# An antibody Fv against a bacterial anti-sigma factor antagonist

The target, a bacterial anti-sigma factor antagonist: MEIDFRTEGATLVAIVRGRMDTVNTPAFEKAVTGAIEPETTVLAFDLSGLNYICSAGLRVFLSTGKTLKSRGGQLLLAESGGPVRKVFQISGFFTLFKHFDTLDAALAQA

The starting Fv, numbered sequentially along each chain: VH: EVQLLESGGGLVQPGGSLRLSCAASGLSDSFRRMTWVRQAPGKGLEWVSGIRWGGSRTYYADSVKGRFTISRDNSKNTLYLQMNSLRAEDTAVYYCAKNRGRRVLFDYWGQGTLVTVSS VL: DIQMTQSPSSLSASVGDRVTITCRSSQGIYKAVAWYQQKPEKAPQSLIYAASRLASGVPSRFSGSGSGTDFTLTISNLQPEDFATYYCQQSYSRPLTFGGGTKVEIK

Predicted complex (target, then binder):
């Protein structure tokens, strides 16, 4: 699993690729936590390369979203598909986080 | 410098098949998002198909879904469009296009290759 | 699918003029709009992304505006090289869709 960060305007973008399993979820959490600065309010995930997510991975999204919400910000999901999109749908993530078909749409609403 | 070169266009009868190729060179990060866009003679632009990281996700316009298949060969930096069950309305110049960065903005285009479907 | 209605389909203008091209989406798409220029016998080239941001190397006489459903491309101080067809494109959801195009003819 790989994750890269970029800034697009005022939005922090996290680009995730591969599989998020129990073994690599701690590294994912550390990378996300380390990339969020005190002034970061909007974090958008580009999930176009994410093919699998475990329950520990879901908890990282939830905790990160709570952190951003506590500062008046938001966590946005973009480009999810396949089994990951289904897991997000079943888990109620789309009621918690806005999901966009394209990263452009996520960045355009922010 | 990013360069895109399409090939494989030509004349084909309705119901026939063609495979288009797009040889890419230049930016490695931008190769994640490759797209086919077509333009019928004297008409506007139509998005046809797109492919994402590692070829794990592919997207198609409804007009071509089930008939066209997009793919990549990463070792050759080549994008493909396999076109089956061709129809007269598929007649167009086919461009391959590449996003700059993570946005859906087609900054790099090939010169196009003409596909003519006629009996 | 999101439809993009572009107007006018063509216009004629003189060098130095200010021209305005409009594009309307069939639903709200925030600022998820790009604009392209296509010269005869050539591939399209990007002009504008995110409704108002200039692509690299694009002259400042091009500008874009709009949000929601209504978008505008403006060319100030029209130049001879601006003779082309212009397309808007929504990047909000797949399938990505283009407007019908606006042919700008220079007198």
């Amino acid at each position: 699993m790989e994750i890269d960060f970029r800034t697009e305007g005022a939005t922090l973008v996290a680009i995730v690729r591969g599989r998020m399993d129990t073994v690599n979820t701690p590294a994912f959490e550390k990378a996300v936590t380390g990339a969020i600065e005190p002034e970061t309010t909007v974090l958008a995930f580009d999930l176009s390369g994410l093919n699998y997510i475990c329950s520990a991975g879901l908890r990282v999204f939830l905790s990160t979203g709570k952190t951003l919400k506590s500062r008046g910000g938001q966590l946005l999901l973009a480009e999810s598909g396949g089994p990951v999109r289904k897991v997000f749908q079943i888990s109620g993530f789309f009621t918690l986080f806005k999901h966009f078909d394209t990263l452009d749409a996520a960045l355009a609403q922010a | 410098e990013v360069q895109l070169l399409e090939s494989g266009g030509g004349l084909v009868q309705p119901g026939g098949s063609l495979r288009l190729s797009c040889a890419a060179s230049g930016l490695s990060d931008s190769f994640r998002r490759m797209t086919w866009v077509r333009q019928a003679p004297g008409k506007g632009l139509e998005w046809v198909s797109g492919i994402r990281w590692g070829g794990s996700r592919t997207y198609y316009a409804d007009s071509v879904k089930g008939r066209f298949t997009i793919s990549r060969d990463n070792s050759k930096n080549t994008l493909y469009l396999q076109m089956n069950s061709l129809r007269a309305e598929d007649t167009a110049v086919y461009y391959c296009a590449k996003n700059r960065g993570r946005r859906v903005l087609f900054d790099y285009w090939g010169q196009g290759t003409l596909v003519t479907v006629s009996s | 699918d999101i439809q993009m209605t572009q107007s006018p389909s063509s216009l004629s203008a003189s060098v130095g003029d200010r021209v305005t091209i409009t594009c309307r989406s069939s639903q709200g798409i925030y600022k998820a709009v790009a604009w392209y220029q296509q010269k005869p016998e050539k591939a399209p080239q990007s002009l504008i992304y995110a409704a108002s941001r200039l692509a690299s190397g694009v002259p400042s006489r091009f500008s874009g505006s709009g949000s929601g459903t209504d978008f505008t491309l403006t060319i100030s101080n029209l130049q001879p090289e601006d003779f082309a067809t212009y397309y808007c494109q929504q990047s909000y959801s797949r399938p990505l869709t283009f407007g019908g195009g606006t042919k700008v003819e220079i007198k």

All structures and effects on binding described here come from computation, not from experiment.

## The target loops around Glu79 and Asp101

Mutant 1 makes VL Tyr92→Phe and VL Arg94→Ala in the starting design, which is the running best until a mutant improves on it. In CDR3, Tyr92 touches target Ala105 and hydrogen-bonds through its backbone to target Thr102, while Arg94 forms salt bridges with target Glu79 and Asp101. The pair is predicted to impair binding greatly, and no reliable complex emerges. Lost charge pairing is a plausible cause.

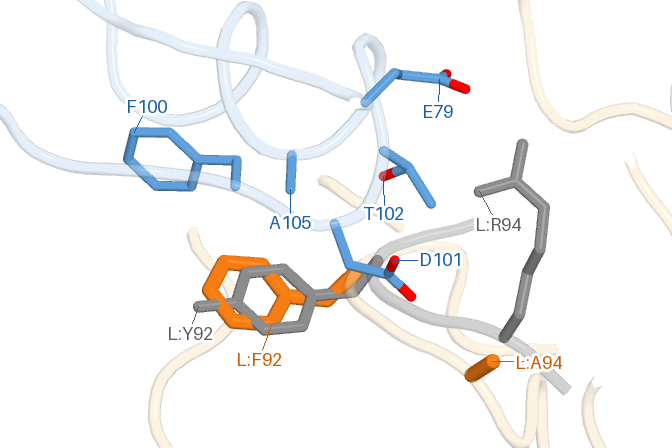
VL Tyr92→Phe and Arg94→Ala near target Glu79, Asp101 and Thr102, with old side chains gray, new ones orange and target residues blue. Here and below, any dashes link polar atoms that lie close in one sampled model; a bond that most other predictions lack is treated as absent in the text.

Mutant 2 pairs VH Arg57→Asn with VL Arg94→Tyr. Arg57, in CDR2, hydrogen-bonds to the target backbone at Leu47, Ser48, Leu50 and Glu79, and Arg94 serves the acidic patch. A large predicted loss follows, again without a dependable pose. Neither replacement has arginine's positive charge, and asparagine probably cannot reach those carbonyls.

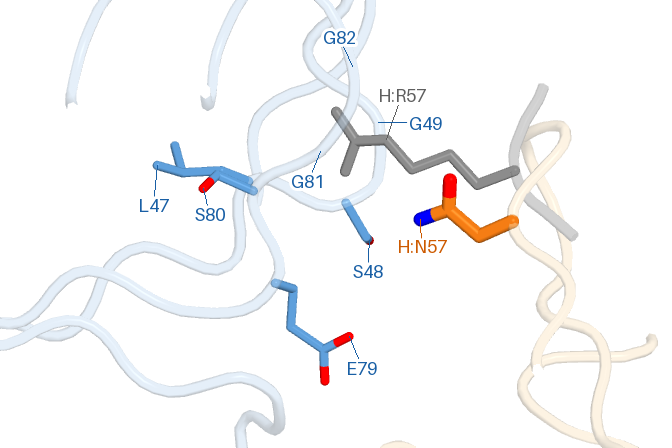
VH Arg57→Asn beside target Leu47, Ser48 and Glu79.

Mutant 3 combines VH Asp29→Gly, which has no lasting target contact, with VL Tyr92→Trp, next to target Thr102 and Ala105. Predicted affinity is essentially unchanged, and neither substitution is kept. Tryptophan preserves those contacts and also reaches target Phe100, so the site seems to have room for a larger ring.

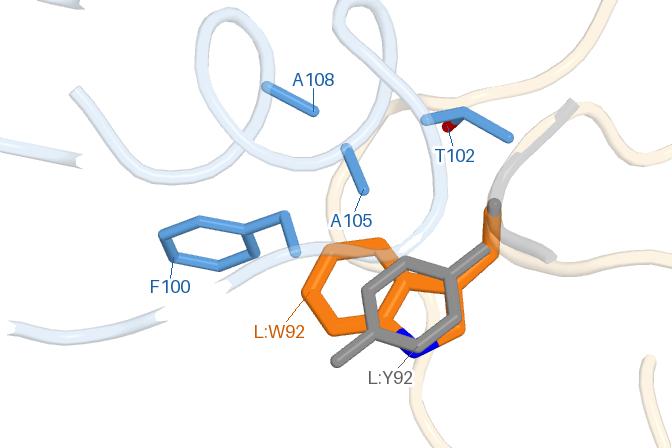
VL Tyr92→Trp among target Phe100, Thr102 and Ala105.

Mutant 4 introduces VL Lys31→Pro and VL Arg94→Pro. Lys31 grazes target Ala108, while Arg94 holds target Glu79 and Asp101. This mutant is predicted to bind more weakly. Pro31 rests on Ala108, but Pro94 only brushes target Asp101 and Thr102. The pose shifts, and VH Arg57 loses hydrogen bonds and approaches target Arg85. Proline has neither charge nor a backbone NH, which may explain the slippage.

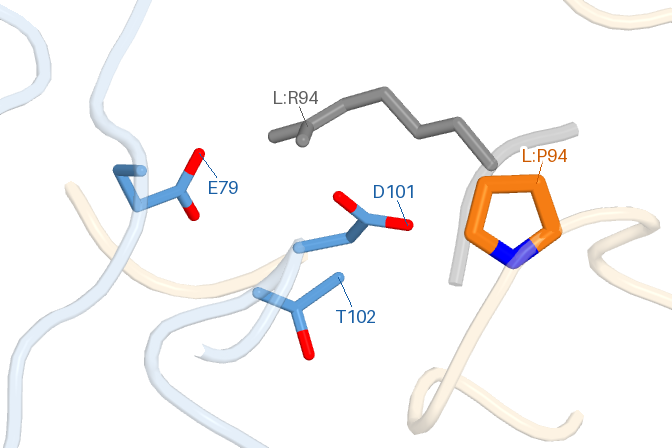
VL Arg94→Pro facing target Glu79, Asp101 and Thr102.

Mutant 5 carries VH Trp53→Ser and VH Arg57→Asn. Trp53 lies against target Arg17, and Arg57 grips the loop backbone. The combination is computed to be strongly unfavorable, and the Fv finds no trustworthy placement. Shortening both side chains probably leaves CDR2 with little to hold.

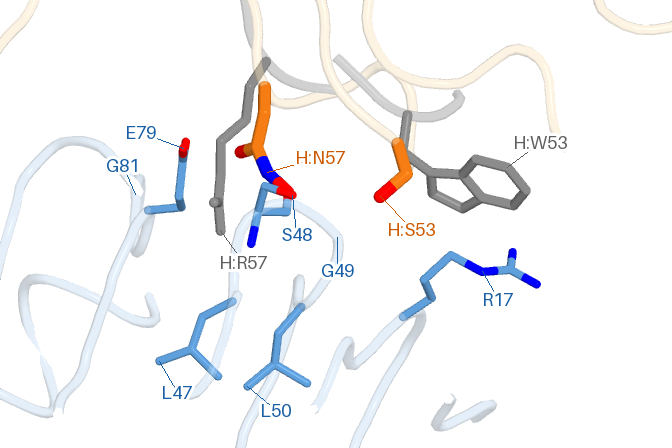
VH Trp53→Ser and Arg57→Asn near target Arg17, Ser48 and Glu79.

## The target strands and neighboring helix

Mutant 6 makes VH Gly54→Tyr and VH Arg103→Ser. Gly54 has no stable contact. Arg103, in CDR3, forms a salt bridge with target Glu8 and leans on target Asp104 and Leu107. The pair is expected to enhance affinity and becomes the running best. Tyr54 lies against target Arg17, and Ser103 hydrogen-bonds to Asp104, while VL Ser91 loses its own bond to that residue. Aromatic rings suit arginine's flat guanidinium group, and a short hydroxyl suits a nearby carboxylate, so either could contribute.

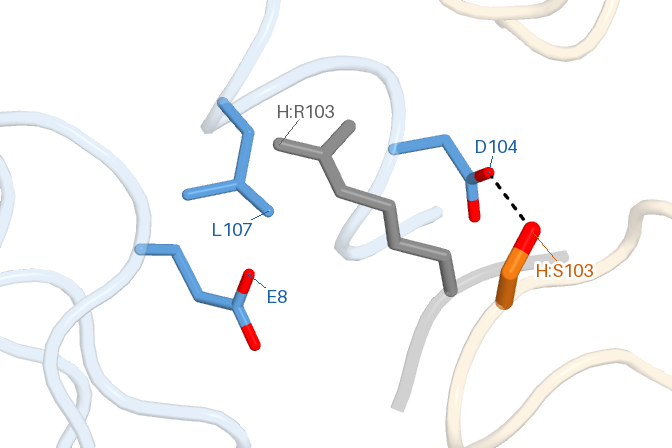
VH Arg103→Ser with target Glu8, Asp104 and Leu107.

Mutant 7 tests VL Ala32→Met with VL Tyr92→Phe. Ala32 lightly touches target Ala105 and Ala108, and Tyr92 now contacts target Phe100 as well as Thr102 and Ala105. Binding is predicted to be far weaker, with no credible complex. Methionine may be too bulky so close to the helix, although it is not tested alone.

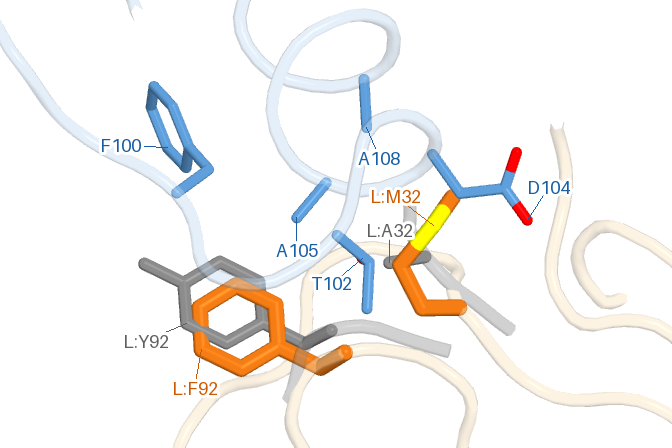
VL Ala32→Met and Tyr92→Phe beside target Phe100, Ala105 and Ala108.

Mutant 8 joins VH Arg102→Thr to VL Tyr92→Phe. Arg102 touches target Ile15 but sits near the like charge of target Arg6, and Tyr92 lies by target Phe100, Thr102 and Ala105. The result is a predicted gain, and both substitutions enter the running best. VH Thr102 keeps the Ile15 contact, Phe92 keeps Ala105 and the backbone bond, and VH Arg33 gains a salt bridge with target Asp46. Relief of charge repulsion is a likely contributor. Phe92 is evidently acceptable, which points to its partners as the trouble in mutants 1 and 7.

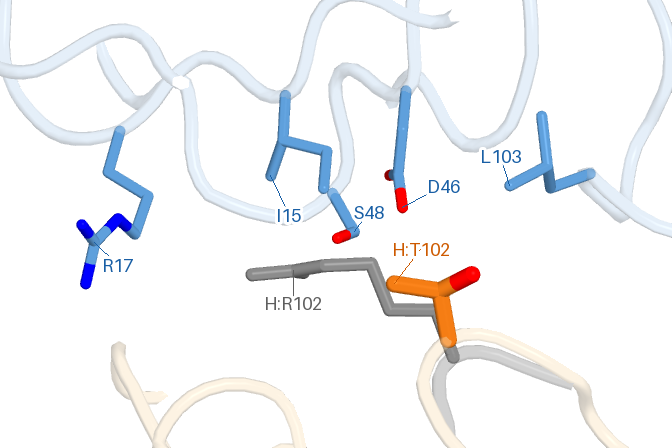
VH Arg102→Thr near target Ile15, Arg17 and Asp46.

Mutant 9 has VH Phe31→Asp and VH Gly101→Ile. Phe31 covers target Asp4, Arg6 and Ile15, whereas Gly101 makes no consistent contact. The pair is computed to be about neutral and is not retained. Asp31 lets go of the target, but Ile101 meets Ile15, and VH Thr102 picks up target Arg6 and Glu8. One hydrophobic contact may be standing in for another.

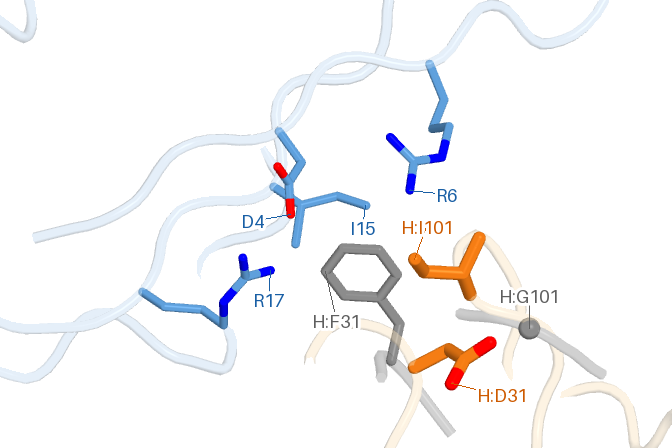
VH Phe31→Asp and Gly101→Ile over target Asp4, Arg6 and Ile15.

## VL against the target helix

Mutant 10 makes VL Tyr30→Glu and VL Phe92→Tyr. Tyr30, in CDR1, rests on target Ala108 and Gln109, and Phe92 sits by target Thr102 and Ala105. This is expected to reduce affinity. Both new residues keep those partners, though VH Arg52 loses touch with target Ser48. Glutamate may cover the helix less well than a ring, but the restored hydroxyl at 92 could also matter.

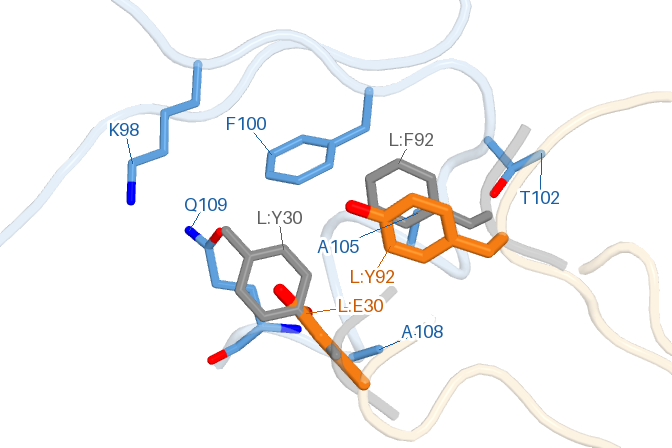
VL Tyr30→Glu and Phe92→Tyr along target Thr102, Ala105, Ala108 and Gln109.

Mutant 11 combines VL Tyr30→Gln, at the same helix site, with VL Ser91→Thr. Ser91 touches target Asp104 and bonds through its backbone to target Thr102. The predicted loss is large. Gln30 hydrogen-bonds to the backbone of target Gln109 but leaves Ala108. Thr91 keeps serine's contacts, yet VH Ser103 loses its bond to Asp104 and VH Arg33 its bridge to target Asp46. The added methyl may crowd this junction of VH and VL.

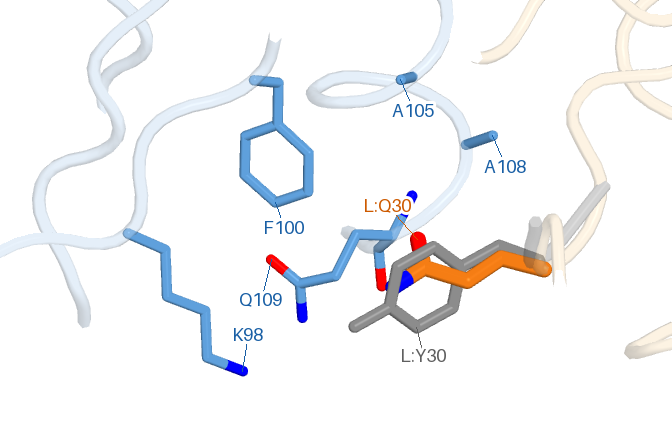
VL Tyr30→Gln near target Ala108 and Gln109.

## VH CDR2 and the VL contacts

Mutant 12 pairs VH Arg57→Ser with VL Ala32→Trp. Arg57 bonds to the backbone of target Ser48, Leu50 and Glu79, and Ala32 skims the helix. Together they are predicted to impair binding severely, and no convincing pose results. Serine is probably too short and tryptophan too large, echoing earlier substitutions at both positions.

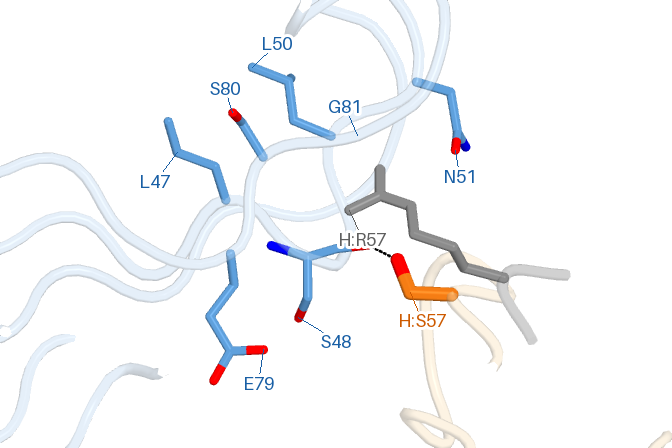
VH Arg57→Ser beside target Ser48, Leu50 and Glu79.

Mutant 13 combines VH Arg57→Asn, at that same backbone site, with VL Ser93→Tyr, where serine touches target Asp101. It is predicted to bind more weakly. Tyr93 keeps the Asp101 contact, but Asn57 merely grazes target Ser48, Glu79 and Gly81. The missing backbone bonds are the likeliest cause, apparently not offset by new hydrogen bonds to target Glu8 and Asp104 elsewhere.

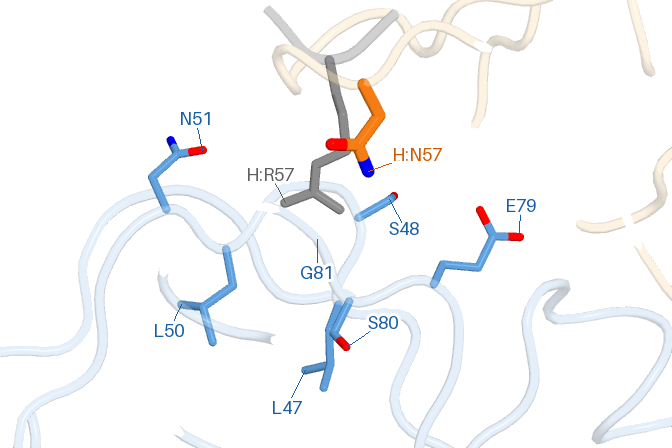
VH Arg57→Asn facing target Ser48, Glu79 and Gly81.

Mutant 14 makes VL Tyr30→Phe and VL Phe92→Ile, whose original rings lie on target Ala108 and Gln109 and on target Ala105, respectively. The pair is expected to reduce affinity sharply. The same contacts persist, so they do not explain the result. Either the hydroxyl at 30 or the flat ring at 92 may matter.

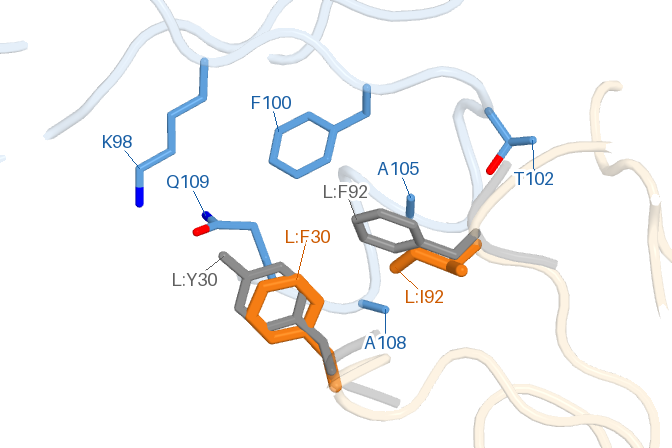
VL Tyr30→Phe and Phe92→Ile against target Ala105, Ala108 and Gln109.

Mutant 15 carries VH Tyr54→His and VH Tyr59→Lys. Tyr54 lies on target Arg17, and Tyr59 just reaches target Glu79. Predicted binding hardly moves, and the running best stands. His54 has no persistent contact, Lys59 brushes target Asp101, and VH Arg33 loses its bridge to target Asp46. That bridge and the Tyr54 contact therefore seem dispensable here.

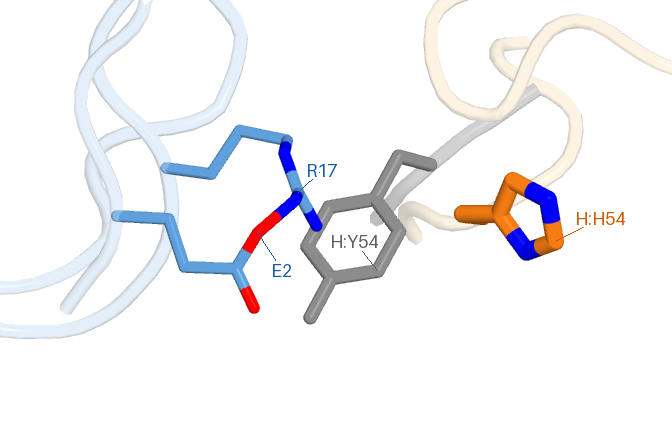
VH Tyr54→His near target Glu2 and Arg17.

## Around target Asp104

Mutant 16 introduces VH Val104→Gln and VL Ile29→Tyr. Val104 nestles against target Thr102 and Asp104, bonding to the latter through its backbone, while Ile29 grazes target Ala108. The change is computed to be highly unfavorable. Gln104 keeps the backbone bond and the Thr102 contact but no longer fits against Asp104, and Tyr29 has no regular contact. A compact nonpolar residue may suit 104 better, or tyrosine may distort VL CDR1.

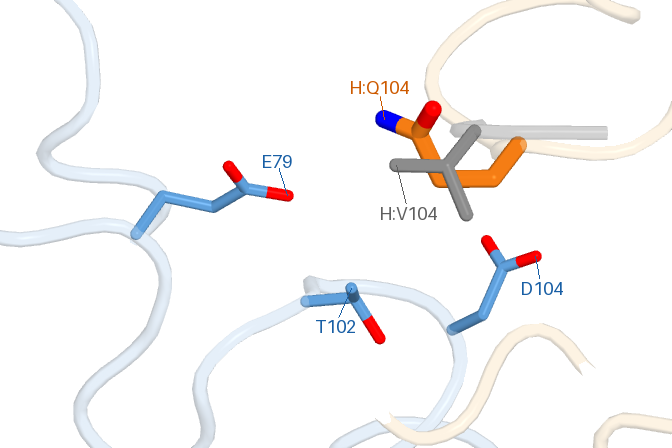
VH Val104→Gln with target Glu79, Thr102 and Asp104.

Mutant 17 makes VH Tyr54→Arg, opposite target Arg17, and VL Ser91→Asn, where serine contacts target Thr102 and Asp104. The outcome is a predicted loss. Arg54 places a positive charge beside Arg17. Asn91 adds a hydrogen bond to Asp104, but VH Val104 loses contact with target Thr102. Repulsion, crowding or both could be responsible.

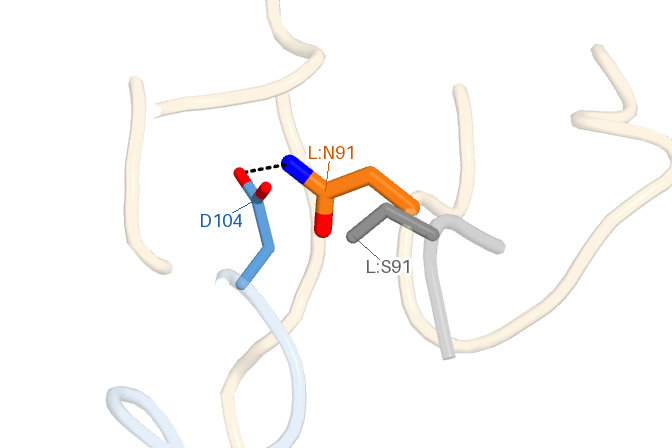
VL Ser91→Asn beside target Asp104.

## The interface as a whole

The best design overall is mutant 8, carrying VH Gly54→Tyr, Arg102→Thr and Arg103→Ser with VL Tyr92→Phe. It is predicted to bind far more tightly than the starting Fv, although its modelled interface is only moderately certain.

Its sequence: VH: EVQLLESGGGLVQPGGSLRLSCAASGLSDSFRRMTWVRQAPGKGLEWVSGIRWYGSRTYYADSVKGRFTISRDNSKNTLYLQMNSLRAEDTAVYYCAKNRGTSVLFDYWGQGTLVTVSS VL: DIQMTQSPSSLSASVGDRVTITCRSSQGIYKAVAWYQQKPEKAPQSLIYAASRLASGVPSRFSGSGSGTDFTLTISNLQPEDFATYYCQQSFSRPLTFGGGTKVEIK

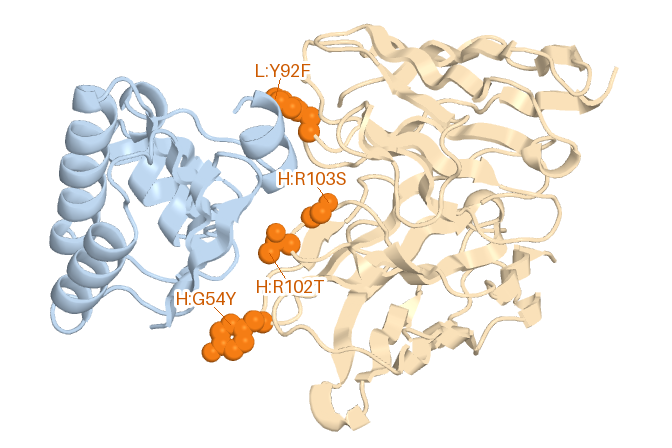
The final complex, with the target pale blue, the binder pale orange and side chains that differ from the start as orange spheres.

Because the substitutions come in pairs, preferences at single positions remain inferences. The predictions favor arginine at VH 57, to reach the backbone of the target loops, and at VL 94, to pair with target Glu79 and Asp101. Over the target strands they favor uncharged residues: threonine at VH 102, a hydrophobic side chain covering target Ile15, and tyrosine or histidine rather than arginine at VH 54.

Around target Thr102 and Asp104, they favor compact residues, namely VH Ser103, VH Val104 and VL Ser91. Along the helix, they favor tyrosine at VL 30, an aromatic ring at VL 92 and a small alanine at VL 32. The predictions argue against replacing the arginines at VH 57 and VL 94, adding bulk close to the helix, or placing positive charge beside target Arg6 and Arg17.